# Two-helix minibinder against a transglycosylase SLT domain protein

## Target, site and starting design

The target was a transglycosylase SLT domain protein from Bacteriovoracales; the sequence used may be one domain of it. Enzymes of this family typically cleave the glycan strands of bacterial cell walls.

Target sequence: MLQTIILFLFLFMNTSYANENYEDNQDDLLGITDKLFSSGGTRGRCNNFIDKEGNYGEWGEFVVERLQEEGIDSLFYQNDLLAMTSVCKRWPEFNQNEKEHYWVWIIASMAWDESKCGEHRWMDHNGLVGLLQMEKDVADRKWRGENCRLEDLLDHRNNIRCSFDILAELLKGKDGLYKSNGLLYQNPNSYWEKFRRVGGGTIGARMRTYTPCDTIESNN

The binder was a 64-residue minibinder: helix 1, a short loop, then helix 2.

Starting design: MTVEEKIAKVEKQIAEASAEDRKVALEYIKNGGKLTPEIKEKAKYFQEKLDRLDDELFELEDML

Structure prediction before any mutation:
Amino acid sequence: MLQTIILFLFLFMNTSYANENYEDNQDDLLGITDKLFSSGGTRGRCNNFIDKEGNYGEWGEFVVERLQEEGIDSLFYQNDLLAMTSVCKRWPEFNQNEKEHYWVWIIASMAWDESKCGEHRWMDHNGLVGLLQMEKDVADRKWRGENCRLEDLLDHRNNIRCSFDILAELLKGKDGLYKSNGLLYQNPNSYWEKFRRVGGGTIGARMRTYTPCDTIESNN
Amino acid sequence: MTVEEKIAKVEKQIAEASAEDRKVALEYIKNGGKLTPEIKEKAKYFQEKLDRLDDELFELEDML
């Protein structure tokens, strides 16, 4: 009776998990980042973040430069950053280079789901612009940053910089402008809709299956 | 054509369509972020074209 209820809930949760595995096949998720950053298809433009050999492209180098900016790096590198420890238990063990690689991976995953890594993409009906689909009015809100102006959002550098300003406020949790729960994924106050959802689509799966987070290299 | 030559052709088509989509986005910005029927039709055309080209590129890169 209790075990039957647990099996039902487990089957329901497995159905959601199985759908993600079925959609993207399980070997790609387990084998490393090949599925997301392989040379296949439209993910080719995402090689500007991280190529198939794991090396940074121009956009990945810019994300790293942004992370290392004075006044930003302390937040995004914190070992106890809830947004990261909630999706990657090995986060506190990562050195700076490993933490940067994971952030570039996350940003690349977001850019794929938002724009298929197309820095000039925009959605006419929603007013979403560029690589991370920033709102056309984001500059008129609380941020007021020069890199958040609508015309600047068509450039990947400005789109990413603006997105990091917003992301920083979300990661501050209750102390940030969004008064969020501080999670990266499954955060109802997230700027990006795909981070708000229970289940989370492909972004949540990619963040949880980043191989260095759950690597078993020492066990294999 | 080789797969690599087909990829290069599709990448050129994506670049051209992206440049046109950027012009439509700039027109939208100049219009105060308001859609006209003309802006909406152009945006739909180029964004649907880019979606098809991105899918084609994905399939071609899978052949390598």

Structures and binding outcomes alike were computed by a model, and nothing was measured in the laboratory.

The site on the target mixed helix and loop residues. Arg45, Trp112, Asp124, Leu150 and Glu151 lay in helices. Lys35, Leu36, Arg43, Gly44, Lys52, Lys116, His120, Arg121, Trp122, Gly127, Val129, Lys136 and Leu154 lay in loops. It therefore offered many basic side chains, two tryptophans, a few aliphatic residues and two acids. The model could not place the starting design on this surface with confidence, so the first parent came without a reliable contact map.

## Variant 1: p.Ala25Arg

This swap replaced a small nonpolar residue on the binder's helix 1 with a long, positively charged one. The variant's affinity for the target was estimated to be lower than that of the parent, which was kept. Neither version was placed confidently, so contacts could not explain the result. One possible reason is that a positive charge suits a site rich in lysine and arginine poorly.

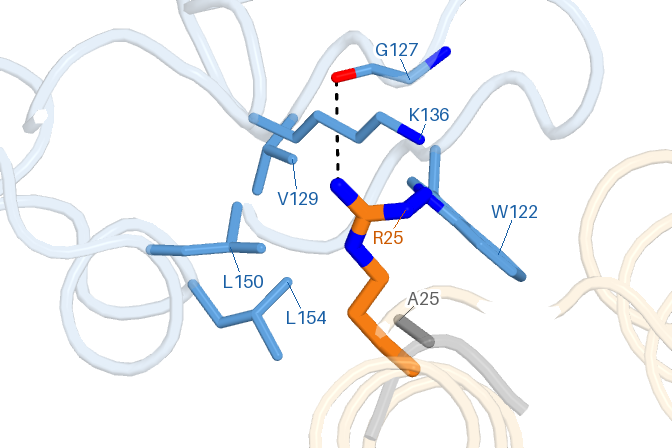
p.Ala25Arg, with the old side chain in gray, the new one in orange and target residues including Trp122, Lys136 and Leu154 in blue. Throughout, dashed lines are the polar contacts of just the one model drawn; a bond that most other predictions lack is treated as absent in the text.

## Variant 2: p.Ile14Ser, p.Asp54Asn and p.Glu61Tyr

One swap fell on helix 1 and two on helix 2: a nonpolar residue became small and polar, and two acids became neutral. For this variant, predicted binding to the target probably deteriorated, and the parent stayed. There was again no reliable pose before or after. Losing two negative charges near a basic site may have hurt, but the three swaps could not be separated.

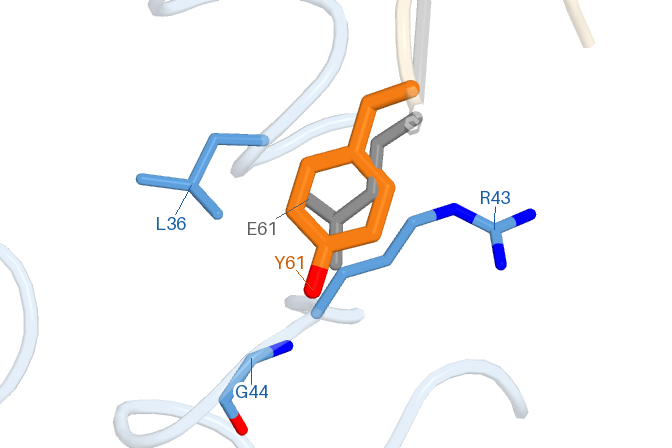
p.Glu61Tyr near target residues Leu36, Arg43 and Gly44, with the old binder laid onto the new pose.

## Variant 3: p.Ile14Val, p.Leu26Lys and p.Ile29Tyr

All three swaps sat on helix 1. Valine trimmed isoleucine slightly, lysine put a charge where leucine had been, and tyrosine brought a larger aromatic ring. When they were introduced into the parent, predicted binding to the target declined, and none was carried forward. Without a confident pose on either side, the contacts gave no explanation, and no single swap could be blamed.

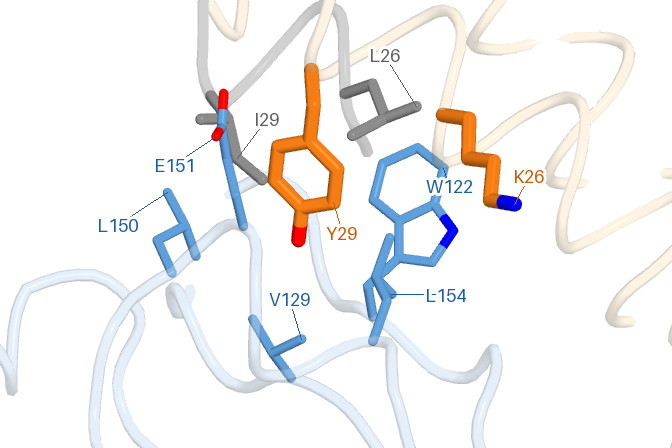
p.Leu26Lys and p.Ile29Tyr near target residues Trp122, Val129, Leu150, Glu151 and Leu154.

## Variant 4: p.Leu35Asn

This swap, in the loop between the helices, exchanged a nonpolar side chain for a polar amide. p.Leu35Asn and the target: favorable, by prediction, and it became the new parent. The model now placed the binder confidently. Asn35 hydrogen-bonded to the target's Trp122 and Asp124 and also lay against Trp122. Leucine's side chain cannot form hydrogen bonds, which probably accounts for part of the gain, though the old contacts were unknown.

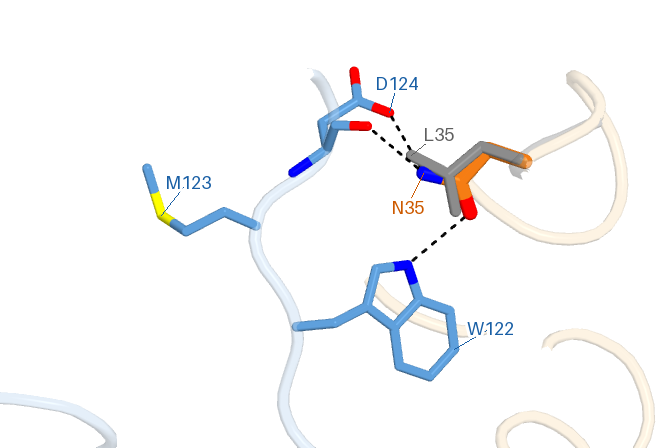
p.Leu35Asn near target residues Trp122, Met123 and Asp124, with the old binder laid onto the new pose.

## Variant 5: p.Asp54Phe, p.Glu61Gln and p.Asp62Glu

These three helix 2 swaps turned one acid into an aromatic, another into its neutral amide, and lengthened a third. The variant's affinity for the target was estimated to be lower than that of the parent, which was retained. In the parent, Asp54 formed a salt bridge with the target's Arg45, while Glu61 and Asp62 each formed one with Arg43. Phe54 merely rested against Gly44 and Arg45, and Gln61 and Glu62 were left with marginal contact to Lys52. New hydrogen bonds from the binder's Asp21 to His120 and Gln47 to Arg45 did not compensate. The lost salt bridges plausibly mattered, but the swaps came together.

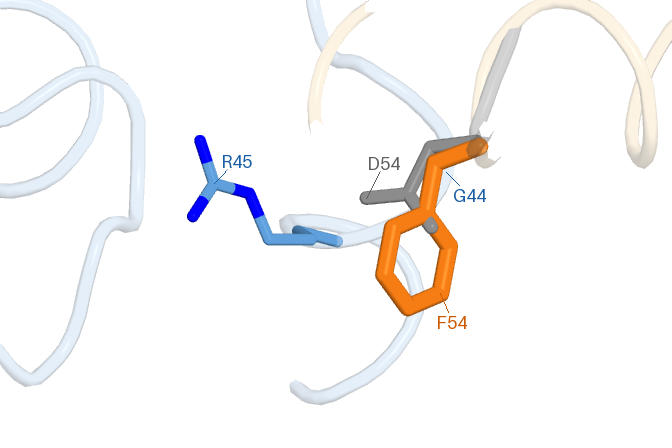
p.Asp54Phe near target residues Gly44 and Arg45, with the old binder laid onto the new pose.

## Variant 6: p.Ala25Val

This swap added a modest amount of nonpolar bulk on helix 1. For this variant, predicted binding to the target probably deteriorated, and by a large margin, so Ala25 stayed. In the parent, Ala25 touched the target's His120; with Val25 the model lost its confident placement altogether. The likeliest reading is that there was little room here for a larger side chain, although no contact showed this directly.

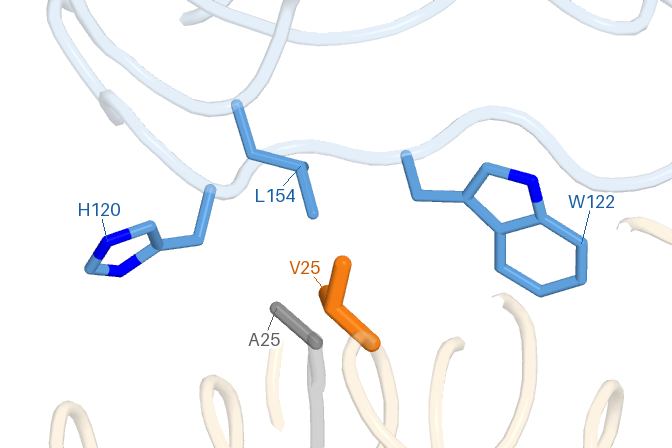
p.Ala25Val near target residues His120, Trp122 and Leu154.

## Variant 7: p.Asp51Ile

On helix 2, an acid gave way to a branched nonpolar residue. When p.Asp51Ile was introduced into the parent, predicted binding to the target declined, and the swap was dropped. Asp51 had formed salt bridges with three basic target residues, Arg45, Lys116 and Arg121. Ile51 made no lasting contact with the target, and the backbone hydrogen bond from the binder's Phe58 to Arg43 also disappeared. An uncharged side chain cannot replace those salt bridges, which probably explains the drop.

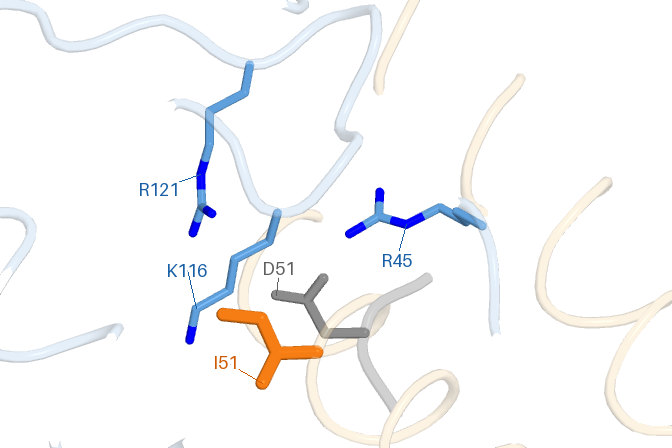
p.Asp51Ile near target residues Arg45, Lys116 and Arg121.

## Variant 8: p.Asp51Ser

The same acid was now replaced by a small, polar, neutral residue. p.Asp51Ser and the target: unfavorable, by prediction, and Asp51 was kept. Ser51 made no lasting target contact either. Elsewhere, Asn35 lost its contact with Trp122, and Lys40 lost its salt bridge with Asp124, while Arg22 gained a hydrogen bond to His120. Because the polar and nonpolar replacements both fell short, the negative charge seems to be what counted.

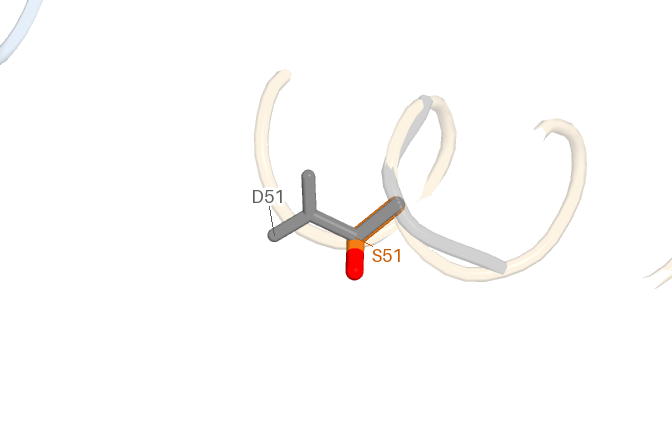
p.Asp51Ser, with the old binder laid onto the new pose and no target residue close enough to be drawn.

## Variant 9: p.Tyr28Phe

This swap on helix 1 removed one hydroxyl group and left the aromatic ring. The variant's affinity for the target was estimated to be lower than that of the parent, so Tyr28 remained. Both rings lay against the target's Trp122. Ala25 gained contact with that tryptophan while Asn35 lost its own. No hydrogen bond from the tyrosine had been seen, so the contacts did not explain why its hydroxyl should matter.

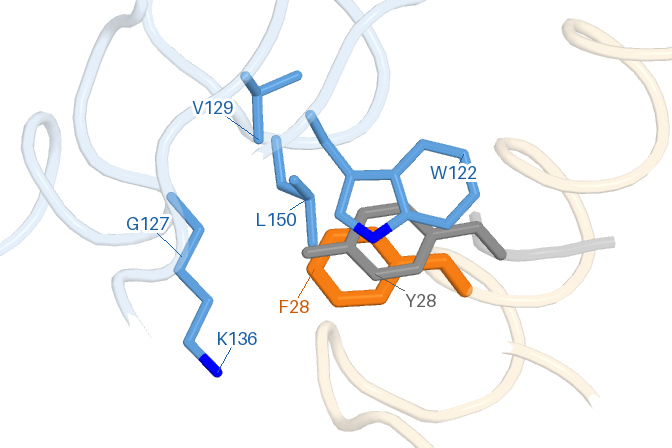
p.Tyr28Phe near target residues Trp122, Gly127, Val129, Lys136 and Leu150.

## Variant 10: p.Asp21Ala, p.Val24Leu and p.Tyr28Phe

Here the phenylalanine swap was joined by two others on helix 1, one removing an acid and one enlarging an aliphatic residue. For this variant, predicted binding to the target probably deteriorated, and the parent stayed unchanged. Position 21 had only slight target contact before and after. Leu24 settled against Trp122 more fully than Val24 had, and Phe28 touched Gly127 as well as Trp122. Against that, Gly33 lost its backbone hydrogen bond to Lys136, and Asn35 lost its hydrogen bond to Asp124. Those polar losses may have outweighed the added nonpolar contact; the individual effects remained unresolved.

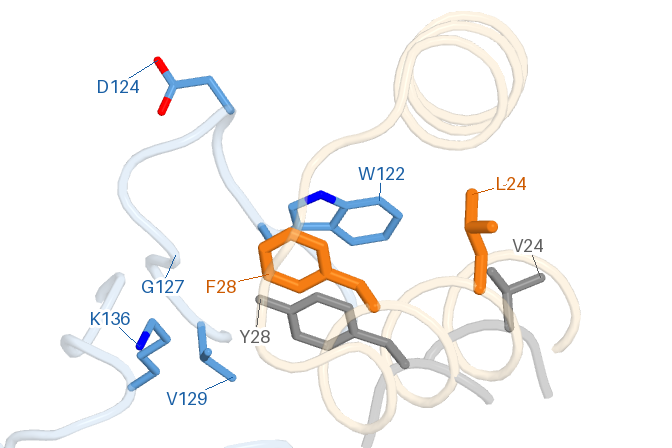
p.Val24Leu and p.Tyr28Phe near target residues Trp122, Asp124, Gly127, Val129 and Lys136.

## Variant 11: p.Ser18Asp

A small polar residue on helix 1 was exchanged for an acid. When p.Ser18Asp was introduced into the parent, predicted binding to the target improved by a large margin, and the variant became the new parent. Ser18 had only grazed His120. Asp18 hydrogen-bonded to that histidine and formed a salt bridge with Arg45, while the binder's Ile14 and Leu50 also came to rest against Arg45. The added negative charge beside a basic residue is the probable reason.

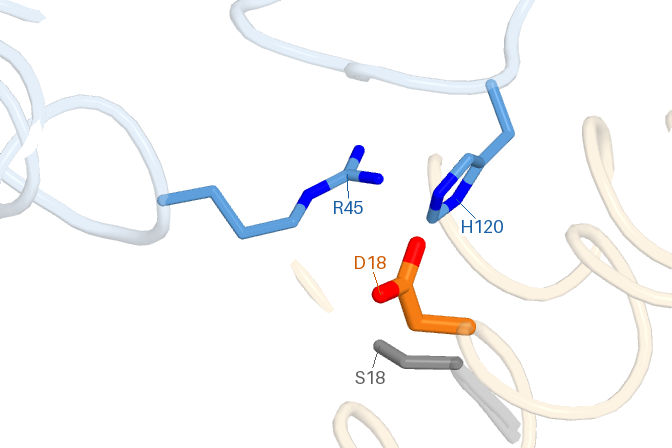
p.Ser18Asp near target residues Arg45 and His120.

## Variant 12: p.Lys40Arg

This helix 2 swap kept the positive charge and changed the group carrying it. p.Lys40Arg and the target: no effect, by prediction, and Lys40 was retained. Both side chains lay against the target's Asp124 and formed a salt bridge with it. Gln47's side-chain hydrogen bond to the backbone of Trp122 was lost, without visible cost. Conserved charge offers a simple explanation for the near-equal result.

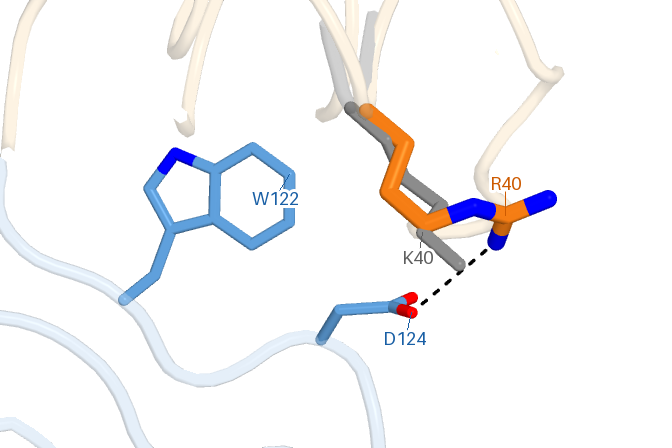
p.Lys40Arg near target residues Trp122 and Asp124.

## Variant 13: p.Glu61His

On helix 2, an acid was replaced by an aromatic ring that is mostly neutral at physiological pH. The variant's affinity for the target was estimated to be lower than that of the parent, and Glu61 stayed. It had formed salt bridges with the target's Arg43 and Lys52; His61 only brushed Asn47. Phe58 also lost its backbone hydrogen bond to Arg43 and its contact with Trp112. Losing the acid's charge probably weakened this end of the interface.

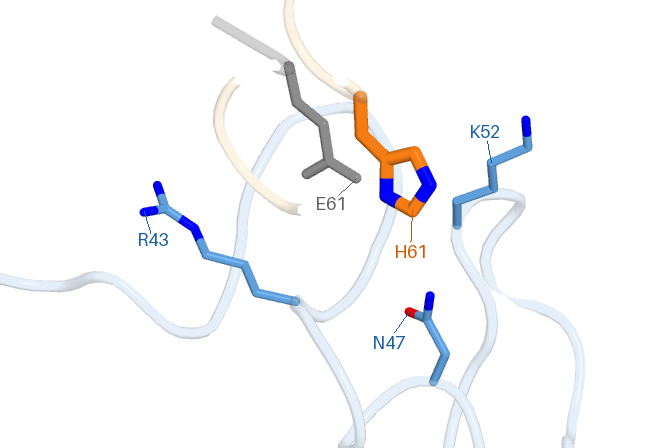
p.Glu61His near target residues Arg43, Asn47 and Lys52.

## Variant 14: p.Ala25Val

This swap had been modelled before, but now it sat in the parent carrying Asn35 and Asp18. For this variant, predicted binding to the target probably deteriorated, again by a large margin, so alanine was kept. This time the pose held. Ala25 had touched Leu154, and Val25 touched both Trp122 and Leu154, yet Lys40 lost its salt bridge with Asp124. More contact at the position itself did not help, which again hints that the extra bulk fitted poorly.

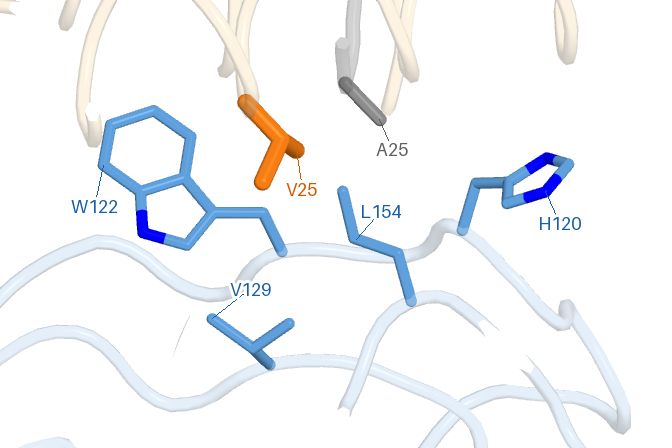
p.Ala25Val near target residues His120, Trp122, Val129 and Leu154.

## Variant 15: p.Asp21Leu, p.Arg22Lys and p.Asp55Lys

Two swaps fell on helix 1, an acid to a nonpolar residue and one basic residue to another; the third, on helix 2, reversed a charge. When they were introduced into the parent, predicted binding to the target improved, and all three were carried forward. Asp21 had made slight contact with His120 and Arg121, whereas Leu21 lay against His120 and Trp122. Lys22 kept Arg22's contact with His120. Lys55 gave up Asp55's salt bridge with the target's Lys35, but the binder's Asp62 picked one up. Leucine's larger nonpolar surface may have contributed, though the swaps were never separated.

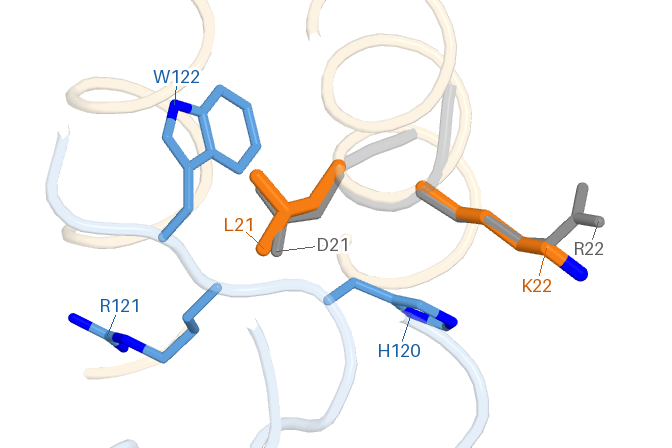
p.Asp21Leu and p.Arg22Lys near target residues His120, Arg121 and Trp122, with the old binder laid onto the new pose.

## Variant 16: p.Phe58Leu

This helix 2 swap replaced an aromatic ring with a smaller aliphatic side chain. p.Phe58Leu and the target: unfavorable, by prediction, and Phe58 was kept. Phe58 had lain against Arg43, Gly44 and Trp112; Leu58 touched Leu36 and Arg43 instead. The backbone hydrogen bond to Arg43 survived, but Glu61 lost its salt bridge with Lys52. The smaller, non-aromatic side chain probably could not replace the ring's contact with Trp112.

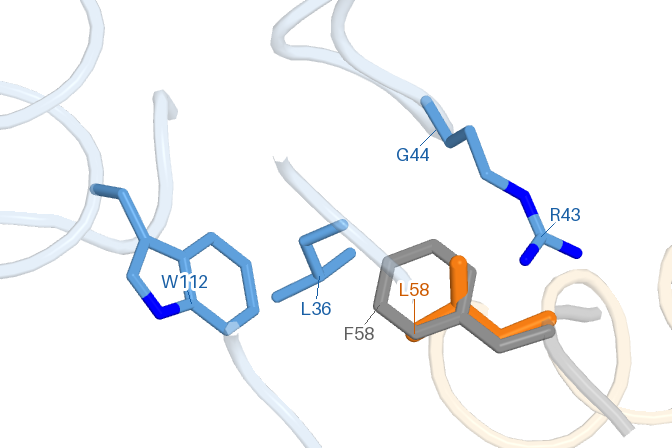
p.Phe58Leu near target residues Leu36, Arg43, Gly44 and Trp112.

## Variant 17: p.Ala25Pro, p.Lys44Ile and p.Leu50Phe

One swap put proline within helix 1; on helix 2, a charged residue became nonpolar and an aliphatic one became aromatic. The variant's affinity for the target was estimated to be far lower than that of the parent, which was kept. Pro25 still touched Trp122 and Leu154, Phe50 still touched Arg45, and position 44 had no lasting contact either way. However, the whole pose shifted, and Leu21 lost both His120 and Trp122. Proline commonly disrupts helices, which may be the cause, but the swaps were not tested apart.

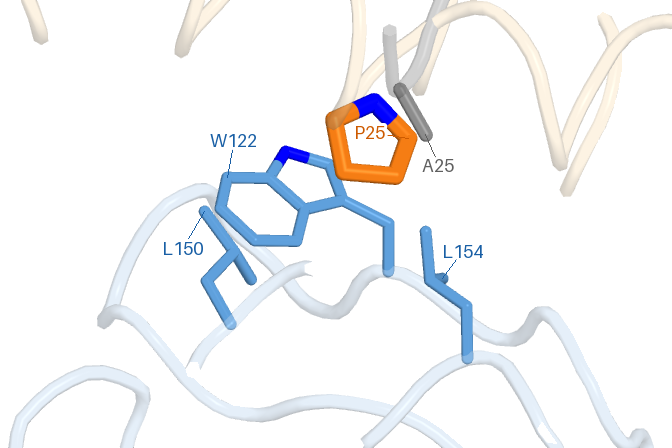
p.Ala25Pro near target residues Trp122, Leu150 and Leu154, with the old binder laid onto the new pose.

## The best design

The overall best was the parent carrying p.Leu35Asn, p.Ser18Asp, p.Asp21Leu, p.Arg22Lys and p.Asp55Lys. It was predicted to bind far better than the starting design, with a confidently modelled interface.

Best design: MTVEEKIAKVEKQIAEADAELKKVALEYIKNGGKNTPEIKEKAKYFQEKLDRLDKELFELEDML

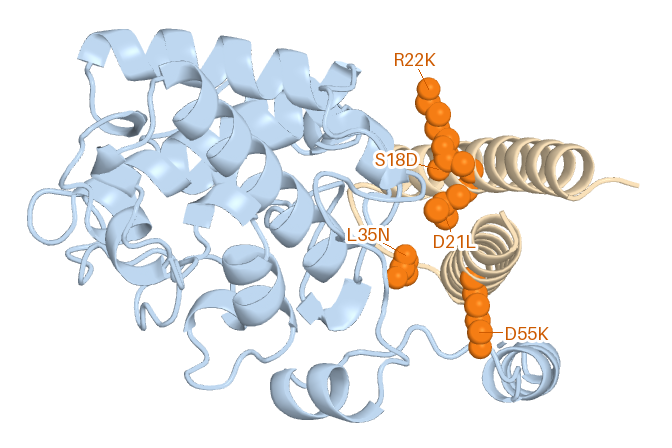
The whole complex, target in pale blue and binder in pale orange, with the side chains that differ from the starting design as orange spheres.

## What this target wants from a binder

The predictions favored acids on the binder facing the target's basic residues. Asp51 had the clearest support, since neither isoleucine nor serine could stand in for it, and in the best design it paired with Arg121. Glu61 bridged Arg43 and Lys52, and histidine there was predicted to be worse. Asp54 and Asp62 made similar salt bridges, but were changed only alongside other residues. Asp18 brought a large predicted gain by itself; in the best design it kept its hydrogen bond to His120, though its salt bridge with Arg45 was no longer seen.

Around Trp122, the predictions favored a mixed surface. Asn35 supplied hydrogen bonds to Trp122 and Asp124, and Tyr28 was preferred to phenylalanine for reasons the contacts left open. Leu21 added nonpolar contact, but its benefit was not isolated from those of Lys22 and Lys55. At position 40, lysine and arginine looked interchangeable. Phe58 suited the patch formed by Arg43, Gly44 and Trp112 better than leucine did.

Position 25 called for a small residue. Valine was predicted to be far worse in two different parents, arginine was also worse, and proline appeared in a group that did badly. The predictions therefore advise against adding bulk at 25, neutralizing the acids at 51 or 61, or trimming the ring at 58.